# Nanobody side-chain swaps against ribosomal protein S27

A loop proline just past the end of a strand marked one side of the binding site on ribosomal protein S27 from Alphaproteobacteria, and a helix formed the other. The binder was a 115-residue nanobody (VHH). All structures and outcomes were computed, with each effect inferred by comparing predicted interfaces, and nothing was measured.

Target sequence, possibly a single domain: MLTALVLVCSIVATPDLRNCDALNARIVMLVPQAYESPVTCAMHGQAYLAETAIGRALSGNDRVKIVCLRQEALNELIAKLPNQ

Starting nanobody: QVQLQESGGGLVQPGGSLRLSCAASGSTFSDYFMGWYRQPPGKQREWVATITSDGETYYADSVKGRFAISRDNAKNTVYLQMNDLKPEDTAVYYCNAFNNLILSWGQGTQVTVSS

Predicted complex (target, then binder):
């Protein structure tokens, strides 16, 4: 089972989108459902963002990156995220 | 922003048990992935246990079989039952909630396992 993280990246902070991750993204969103395949996970990540006020208000400096993780990898990543 | 309040920490002898509670604010508690993390003295914060929005549970290898995570959506509360405690379980325990917009952390509760 895979969970989608939706990263809203800033091209000012990470001009190369490959360098954008959950530690440096401008916004990190969690899709609250799990999916069985990477394709389905990525599709729902994109659809989820499009339904939000955040997705409708993205600027020209924003780029979107979907990261699909197994639960254990997600949990280990969350441990590293700052409190704010 | 979601507010999280941990409680139930304390001093316990090896082999003992302790139950941590984390009360969360918000009408959408059932949509959150809730987790327990810990920071041992002088070490980085590490993952302990997670309960997903649909109730699936996951545990770090070091606590499997000894710890149990659960949630009570009516009380907006997540619990960590800790059994067979060991000195290496000594840490500040943090509750965390991850929803569609915001990762939220509690302030932490100290658990000390000492003979």
């Amino acid at each position: 089972m895979l969970t989608a993280l939706v990263l809203v990246c800033s091209i000012v902070a990470t001009p190369d989108l490959r360098n954008c991750d959950a530690l440096n993204a401008r916004i990190v969103m969690l899709v609250p459902q799990a999916y069985e395949s990477p394709v389905t996970c990525a599709m729902h990540g994109q659809a989820y963002l499009a339904e939000t006020a955040i997705g409708r208000a993205l600027s020209g400096n924003d780029r979107v990156k979907i990261v699909c993780l197994r639960q254990e990898a997600l949990n280990e990543l969350i441990a590293k995220l700052p409190n704010q | 922003q979601v507010q999280l309040q941990e409680s139930g920490g304390g001093l316990v002898q090896p082999g003992g048990s302790l139950r941590l509670s984390c009360a969360a604010s918000g009408s959408t508690f059932s949509d959150y992935f809730m987790g327990w993390y810990r920071q041992p003295p002088g070490k980085q914060r590490e993952w302990v246990a997670t309960i997903t929005s649909d109730g699936e549970t996951y545990y770090a290898d070091s606590v499997k079989g000894r710890f149990a995570i659960s949630r009570d959506n009516a009380k907006n509360t997540v619990y960590l039952q800790m059994n067979d405690l060991k000195p290496e379980d000594t840490a500040v325990y943090y509750c965390n909630a991850f929803n569609n917009l915001i990762l939220s952390w509690g302030q932490g509760t100290q658990v000390t396992v000492s003979s």

Residues are numbered sequentially along each chain, without an antibody numbering scheme. At the start, the nanobody's framework residues Y37, R45, W47 and W105 lay along the target's helix and the loop after it, while its CDR loops also reached the target's L30 and P32. Each variant was built on the current lead and replaced it only if predicted to bind better.

## 1. F98→R

In the binder's CDR3, F98 packed against the target's L5, L30 and I78. The predicted verdict on F98→R was a loss, and the complex could not be placed reliably. The swap probably put a positive charge among hydrocarbon side chains that could not compensate for it.

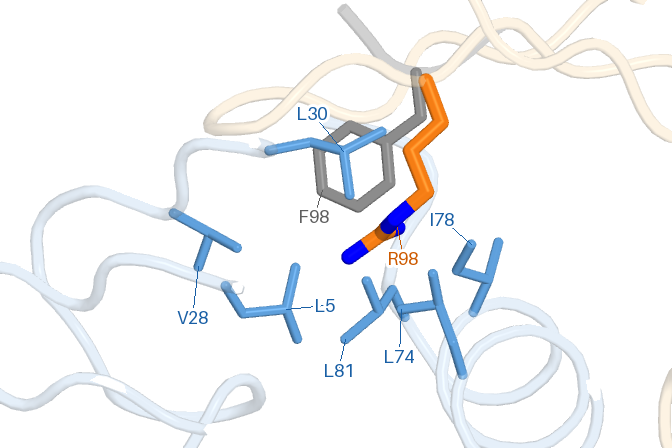
F98→R near the target's L5, L30, L74 and I78, with the old side chain gray, the new one orange and target residues blue. Each close-up shows one of several predicted models, with close polar atoms joined by dashes; the description keeps to bonds found in a majority of the models.

## 2. D31→G

D31 of CDR1 only grazed the target's P32. For the D31→G variant, predicted binding stayed about the same, and the starting design remained the lead. No dependable pose emerged, so the suggestion that the aspartate contributed little was tentative.

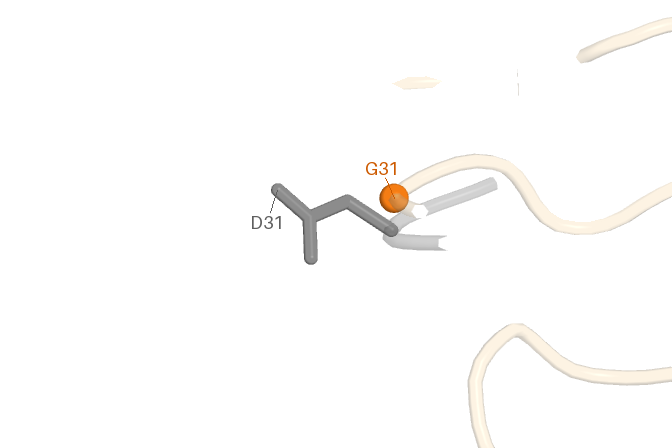
D31→G, with no target residue close enough to be drawn.

## 3. S53→Y

The binder's S53, in CDR2, hydrogen-bonded to the backbone of the target's P32. With S53→Y, the binder was expected to bind worse. Its pose was uncertain, but tyrosine holds its hydroxyl much farther out than serine does and may have been unable to make the same close bond.

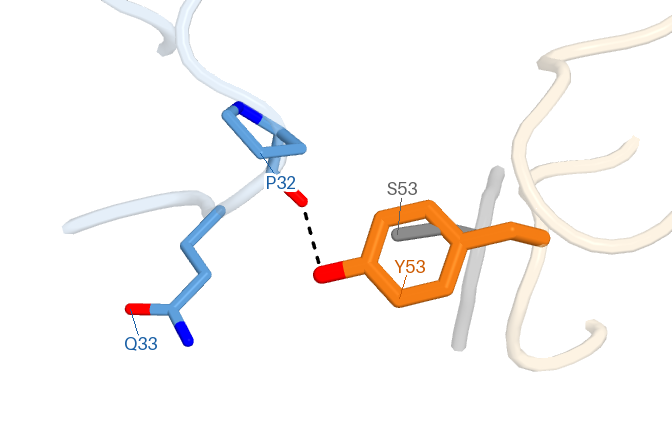
S53→Y beside the target's P32 and Q33.

## 4. L101→G

L101 of CDR3 rested on the target's M29 and I54. The computed result for L101→G was a gain, and this variant became the current lead.

The backbone of G101 hydrogen-bonded to the target's L30 backbone and to its Y48. The binder's N100 backbone also bonded to Y48, and its W105 to the target's L81 backbone, while F33, W47 and T50 gave up some packing on the helix. Removing the side chain probably let CDR3 approach the target's strand closely enough to pair with it.

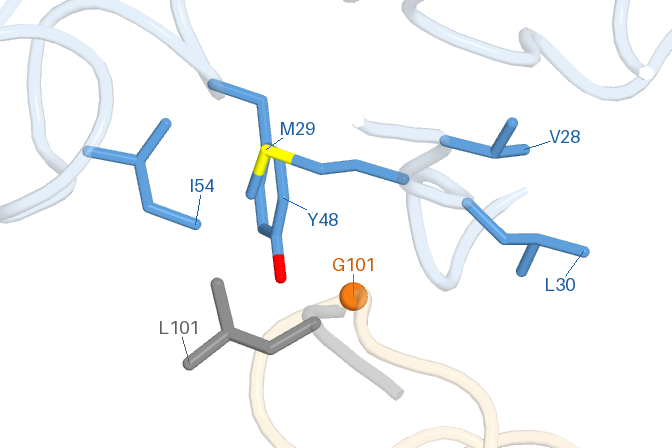
L101→G among the target's M29, L30, Y48 and I54.

## 5. G101→V

Here valine replaced the glycine whose backbone bonded to the target's L30 and Y48. For G101→V, modelled binding deteriorated, and glycine was kept.

V101 packed on the target's M29 and I54, as leucine had, but the backbone bonds from binder positions 100 and 101 disappeared. Added helix contacts from the binder's Y37 and W47 did not offset this. A branched side chain apparently held the loop away from the strand.

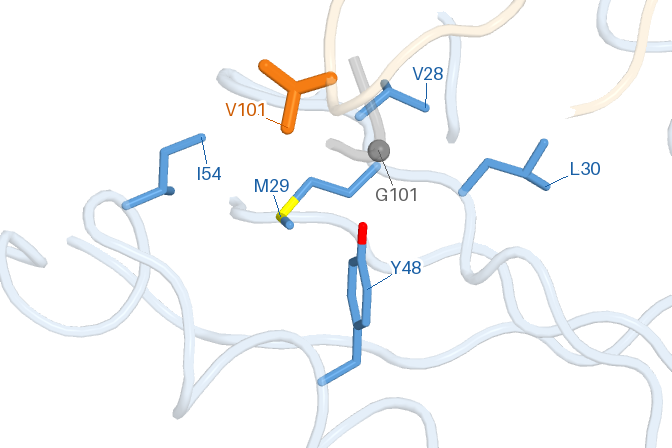
G101→V near the target's M29, L30, Y48 and I54.

## 6. F33→Y and N96→E

F33 of CDR1 packed on the target's L30 and P32, and N96 of CDR3 brushed its I78. With F33→Y and N96→E together, the binder was predicted to bind far worse, and no reliable complex resulted. Both swaps added polarity near nonpolar surface, a plausible cost, but their effects could not be separated.

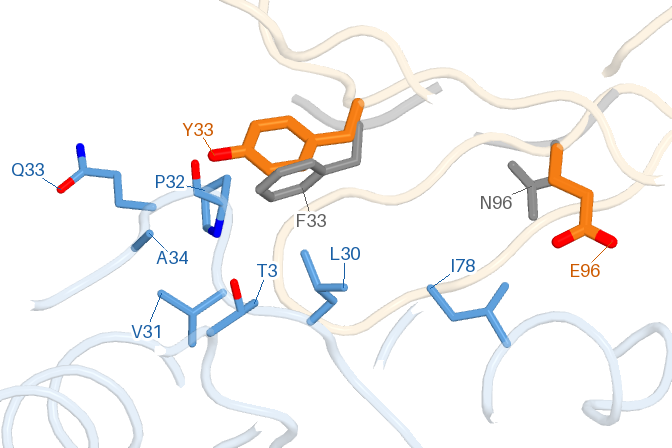
F33→Y and N96→E with the target's L30, P32 and I78.

## 7. G101→E

Glutamate was next placed at binder position 101, where the backbone bonded to the target's L30 and Y48. The predicted verdict on G101→E was a loss, leaving the lead unchanged.

E101 packed only on the target's I54. The backbone bonds from positions 100 and 101 vanished, as did the bond from the binder's W105 to the target's L81. Leucine, valine and glutamate all trailed glycine, which suggested that carrying a side chain mattered more than its chemistry.

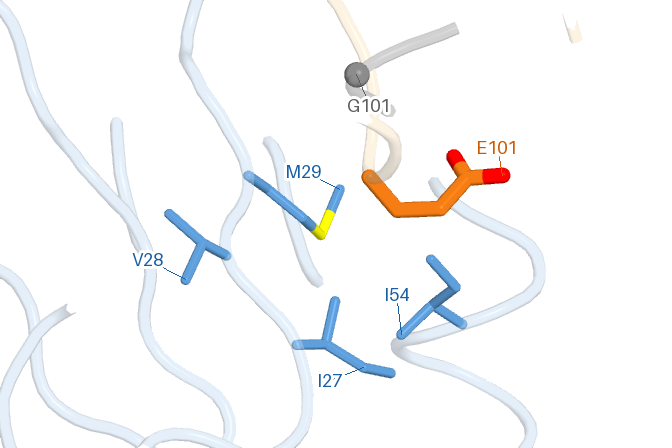
G101→E near the target's V28, M29 and I54.

## 8. F98→Y

In the current lead, the binder's F98 lay against the target's L30 and I78. For the F98→Y variant, predicted binding deteriorated sharply, and no pose could be trusted. Tyrosine adds only a hydroxyl, so this result and the arginine one pointed to a hydrophobic patch with little tolerance for polar groups.

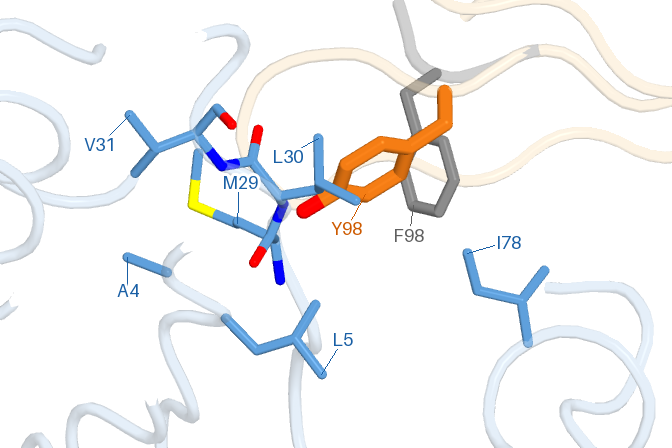
F98→Y among the target's L5, L30, V31 and I78.

## 9. I102→V

I102 of CDR3 packed on the target's I54. With I102→V, the binder was expected to bind about equally well, and isoleucine was retained. The shorter valine made only glancing contact with the target's V28 and I54, implying that this packing was peripheral.

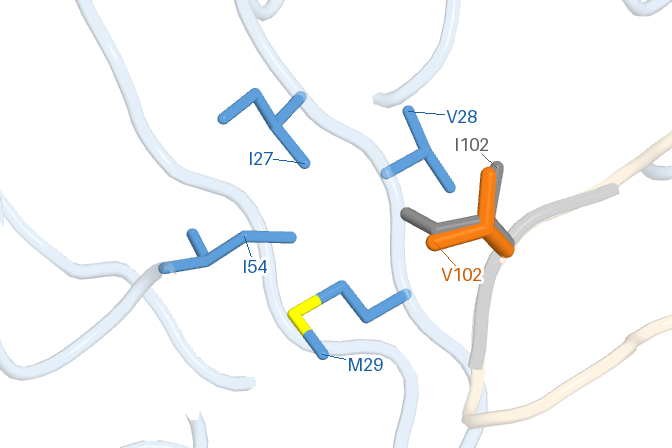
I102→V beside the target's V28, M29 and I54.

## 10. T50→F

T50 of CDR2 lightly touched Q71 and N75 on the target's helix. The computed result for T50→F was a large loss, with no well-defined pose. A phenyl ring was probably too bulky for this position and poorly matched to the two polar amides facing it.

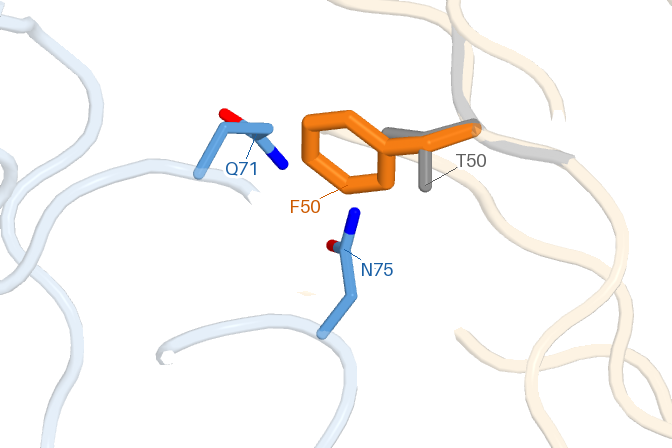
T50→F facing the target's Q71 and N75.

## 11. Y32→R

The binder's Y32, in CDR1, packed on the target's P32. For the Y32→R variant, predicted binding improved, and it became the current lead.

R32 hydrogen-bonded to the backbone of the target's P32 and packed on both P32 and Q33. The binder's Y37 also regained a bond to the target's N75 backbone. Arginine likely suited this loop because its long stem could preserve the packing while its tip donated a hydrogen bond.

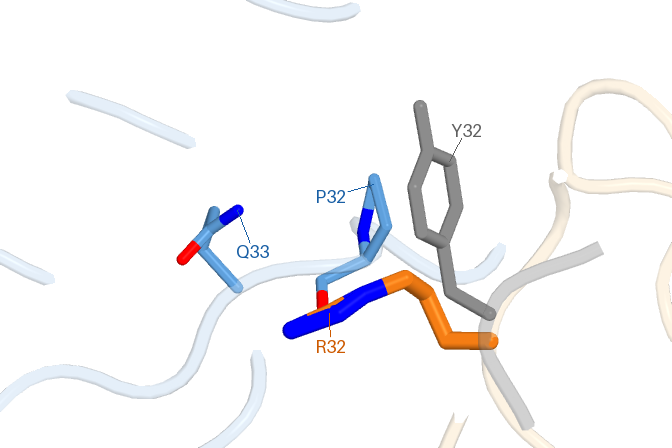
Y32→R beside the target's P32 and Q33.

## 12. D31→I and N100→A

D31 of CDR1 had no persistent target contact, and N100 of CDR3 grazed the target's M29 and Y48. With D31→I and N100→A, the binder was predicted to bind far better, and both swaps were carried forward.

I31 made no steady contact either, and A100 just reached the target's P32, but the pose shifted. The binder's W47, T50 and T52 gained packing on the target's E76, N75 and Q71, respectively. Packing was lost between binder R32 and target P32, F33 and L30, and F98 and I78. The swapped residues' own contacts did not explain the gain. A better seat on the helix may have, though neither swap could be credited alone.

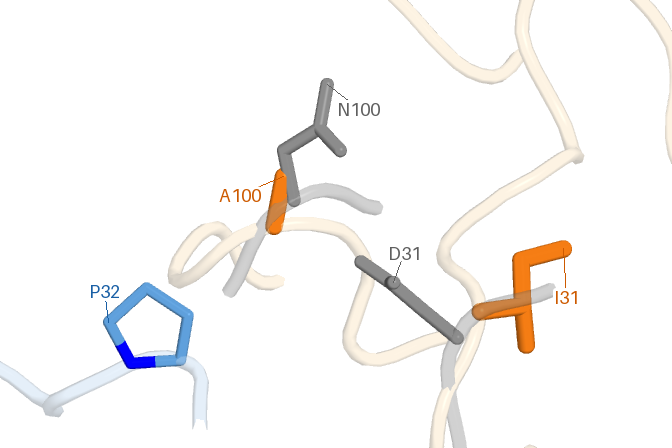
N100→A and D31→I with the target's P32.

## 13. T52→F

T52 of CDR2 now packed on the target's Q71. The predicted verdict on T52→F was a loss, so threonine stayed. F52 still met Q71, but the binder's T50 lost its packing on the target's N75. The larger ring apparently disturbed the fit of CDR2 without finding another partner.

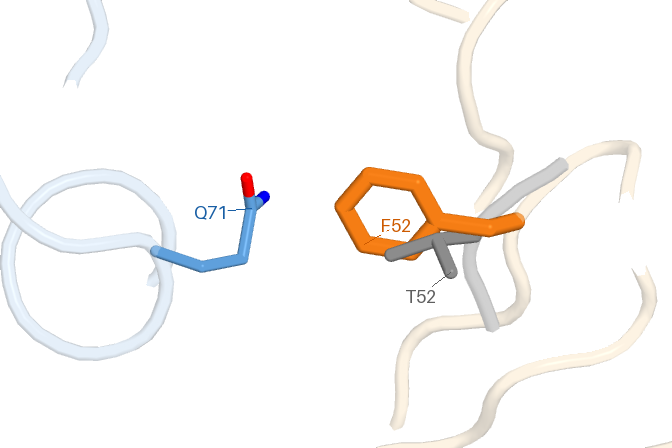
T52→F against the target's Q71.

## 14. T50→L and A100→I

The binder's T50 packed on and hydrogen-bonded to the target's N75, while its A100 skimmed the target's P32. For the variant with T50→L and A100→I, modelled binding deteriorated greatly, and the pose was unresolved. Leucine could not supply threonine's hydroxyl, consistent with the earlier phenylalanine result, but added bulk at position 100 may also have contributed.

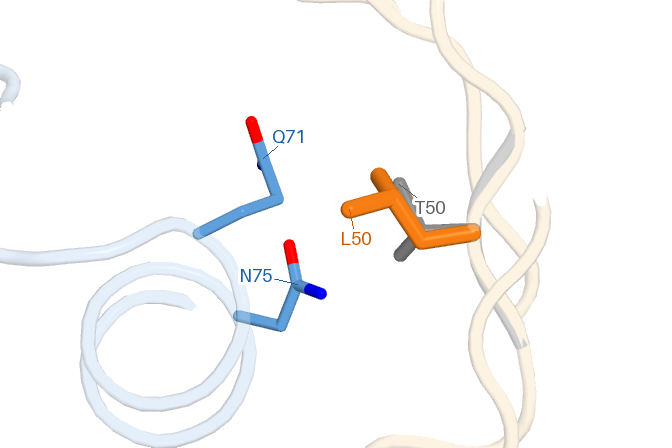
T50→L facing the target's Q71 and N75.

## 15. F33→M and T52→F

The binder's F33 sat against Q71, L74 and I78 of the target's helix, and its T52 against Q71. With F33→M and T52→F, the binder was expected to bind far worse, and neither swap was kept.

The pose shifted, leaving M33 on the target's L30 and F52 only grazing Q71. The binder's R32 lost its bonds to the target's T3 and P32, and its Y37 the bond to N75. Some earlier contacts returned, including the bond from binder G101 to target L30, without compensating. Since T52→F alone had cost less, methionine probably added to the loss.

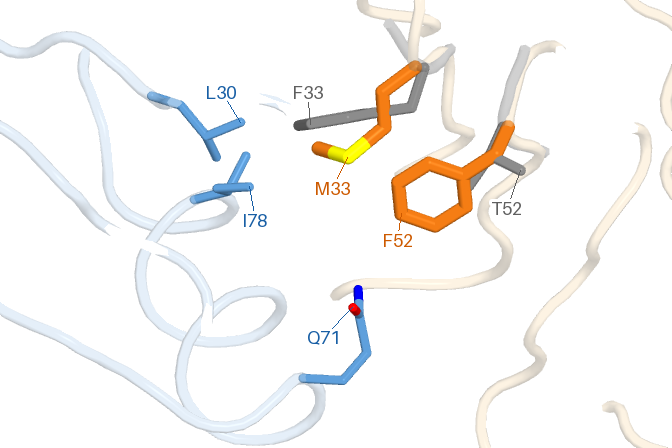
F33→M and T52→F with the target's L30, Q71 and I78.

## 16. F33→M

This variant changed only the binder's F33, which packed on the target's Q71, L74 and I78. The computed result for F33→M was a large loss, and phenylalanine stayed.

M33 touched the target's L30 and L74 but no longer packed on Q71 or I78. Contacts also loosened between binder T52 and target Q71, F98 and P32, and L103 and L30, despite new packing by R32 and F98. Hydrophobicity alone thus seemed insufficient, and the broad, rigid ring probably steadied the binder on the helix.

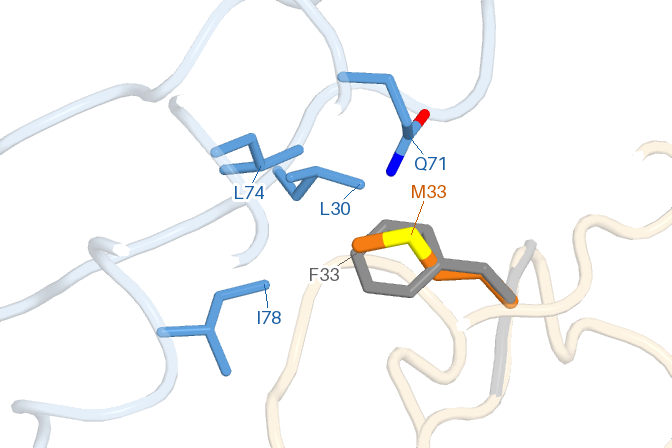
F33→M among the target's L30, Q71, L74 and I78.

## 17. R32→Y

The binder's R32 hydrogen-bonded to the target's T3 and P32 backbone and packed on its A34. For the reversion R32→Y, predicted binding deteriorated markedly, so arginine was retained.

Y32 packed on the target's P32 and Q33 and bonded to the A34 backbone, but reproduced neither arginine bond. The binder's F33 and T52 also lost the target's Q71, and its L103 lost L30. Arginine's ability to bridge two target segments probably helped hold the pose.

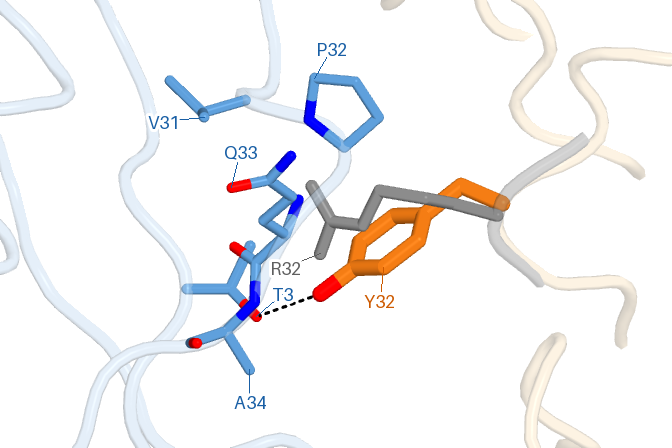
R32→Y near the target's T3, P32, Q33 and A34.

## 18. Y58→S

Y58 of CDR2 packed on the target's Q71 and E72. With Y58→S, the binder was predicted to bind far worse, and the lead was unchanged.

S58 made no lasting contact, and packing was also lost between binder T52 and target Q71, and binder L103 and target L30. Serine kept a hydroxyl but evidently lacked the reach and flat surface to cover this part of the helix.

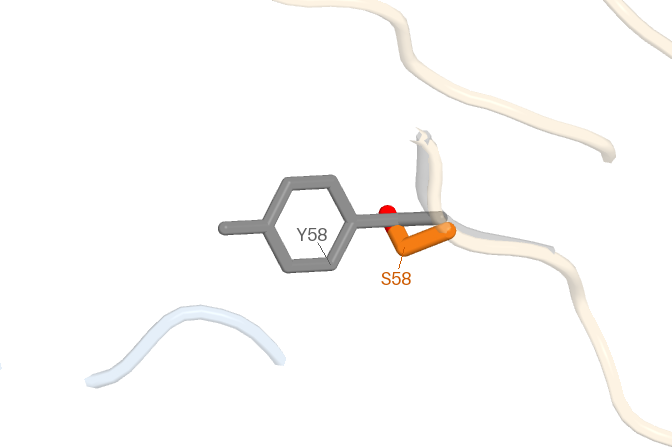
Y58→S, with no target residue near enough to be shown.

## What the predictions favored

The best design was variant 12, carrying D31→I, Y32→R, N100→A and L101→G. It was predicted to bind far better than the starting nanobody, with a confidently modelled interface.

Final sequence: QVQLQESGGGLVQPGGSLRLSCAASGSTFSIRFMGWYRQPPGKQREWVATITSDGETYYADSVKGRFAISRDNAKNTVYLQMNDLKPEDTAVYYCNAFNAGILSWGQGTQVTVSS

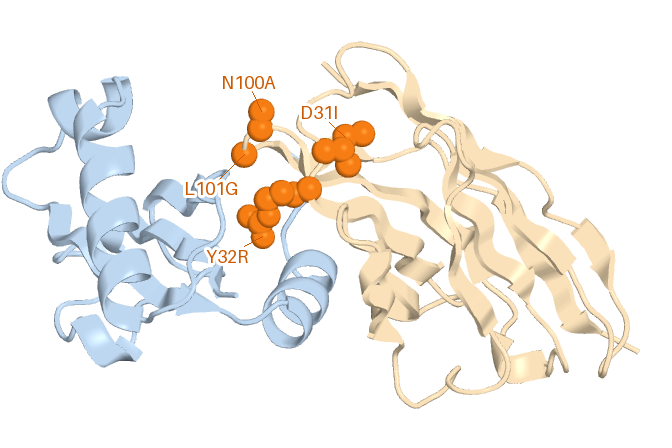
The final complex, with the target pale blue, the binder pale orange and side chains that differ from the start as orange spheres.

On the target's helix, the predictions favored phenylalanine at binder position 33 against Q71, L74 and I78, and tyrosine at 58 over Q71 and E72. They preferred small threonines at 50, bonded to the target's N75, and at 52. The binder's Y37, R45, W47 and W105 extended the interface along the target from N75 to N83 but were never varied.

At the target's strand and proline loop, the predictions favored a nonpolar ring at binder position 98 and arginine at 32, whose hydrogen bonds reached the target's T3 and P32. Glycine was preferred at binder position 101, although its backbone bonds were not among the final pose's main contacts. The binder's I31 and A100 were supported only as a pair.

The changes to avoid, by these predictions, were polar or charged groups at binder position 98, large rings at 50, 52 or 53, added side chains at 101, and loss of the arginine at 32 or the rings at 33 and 58.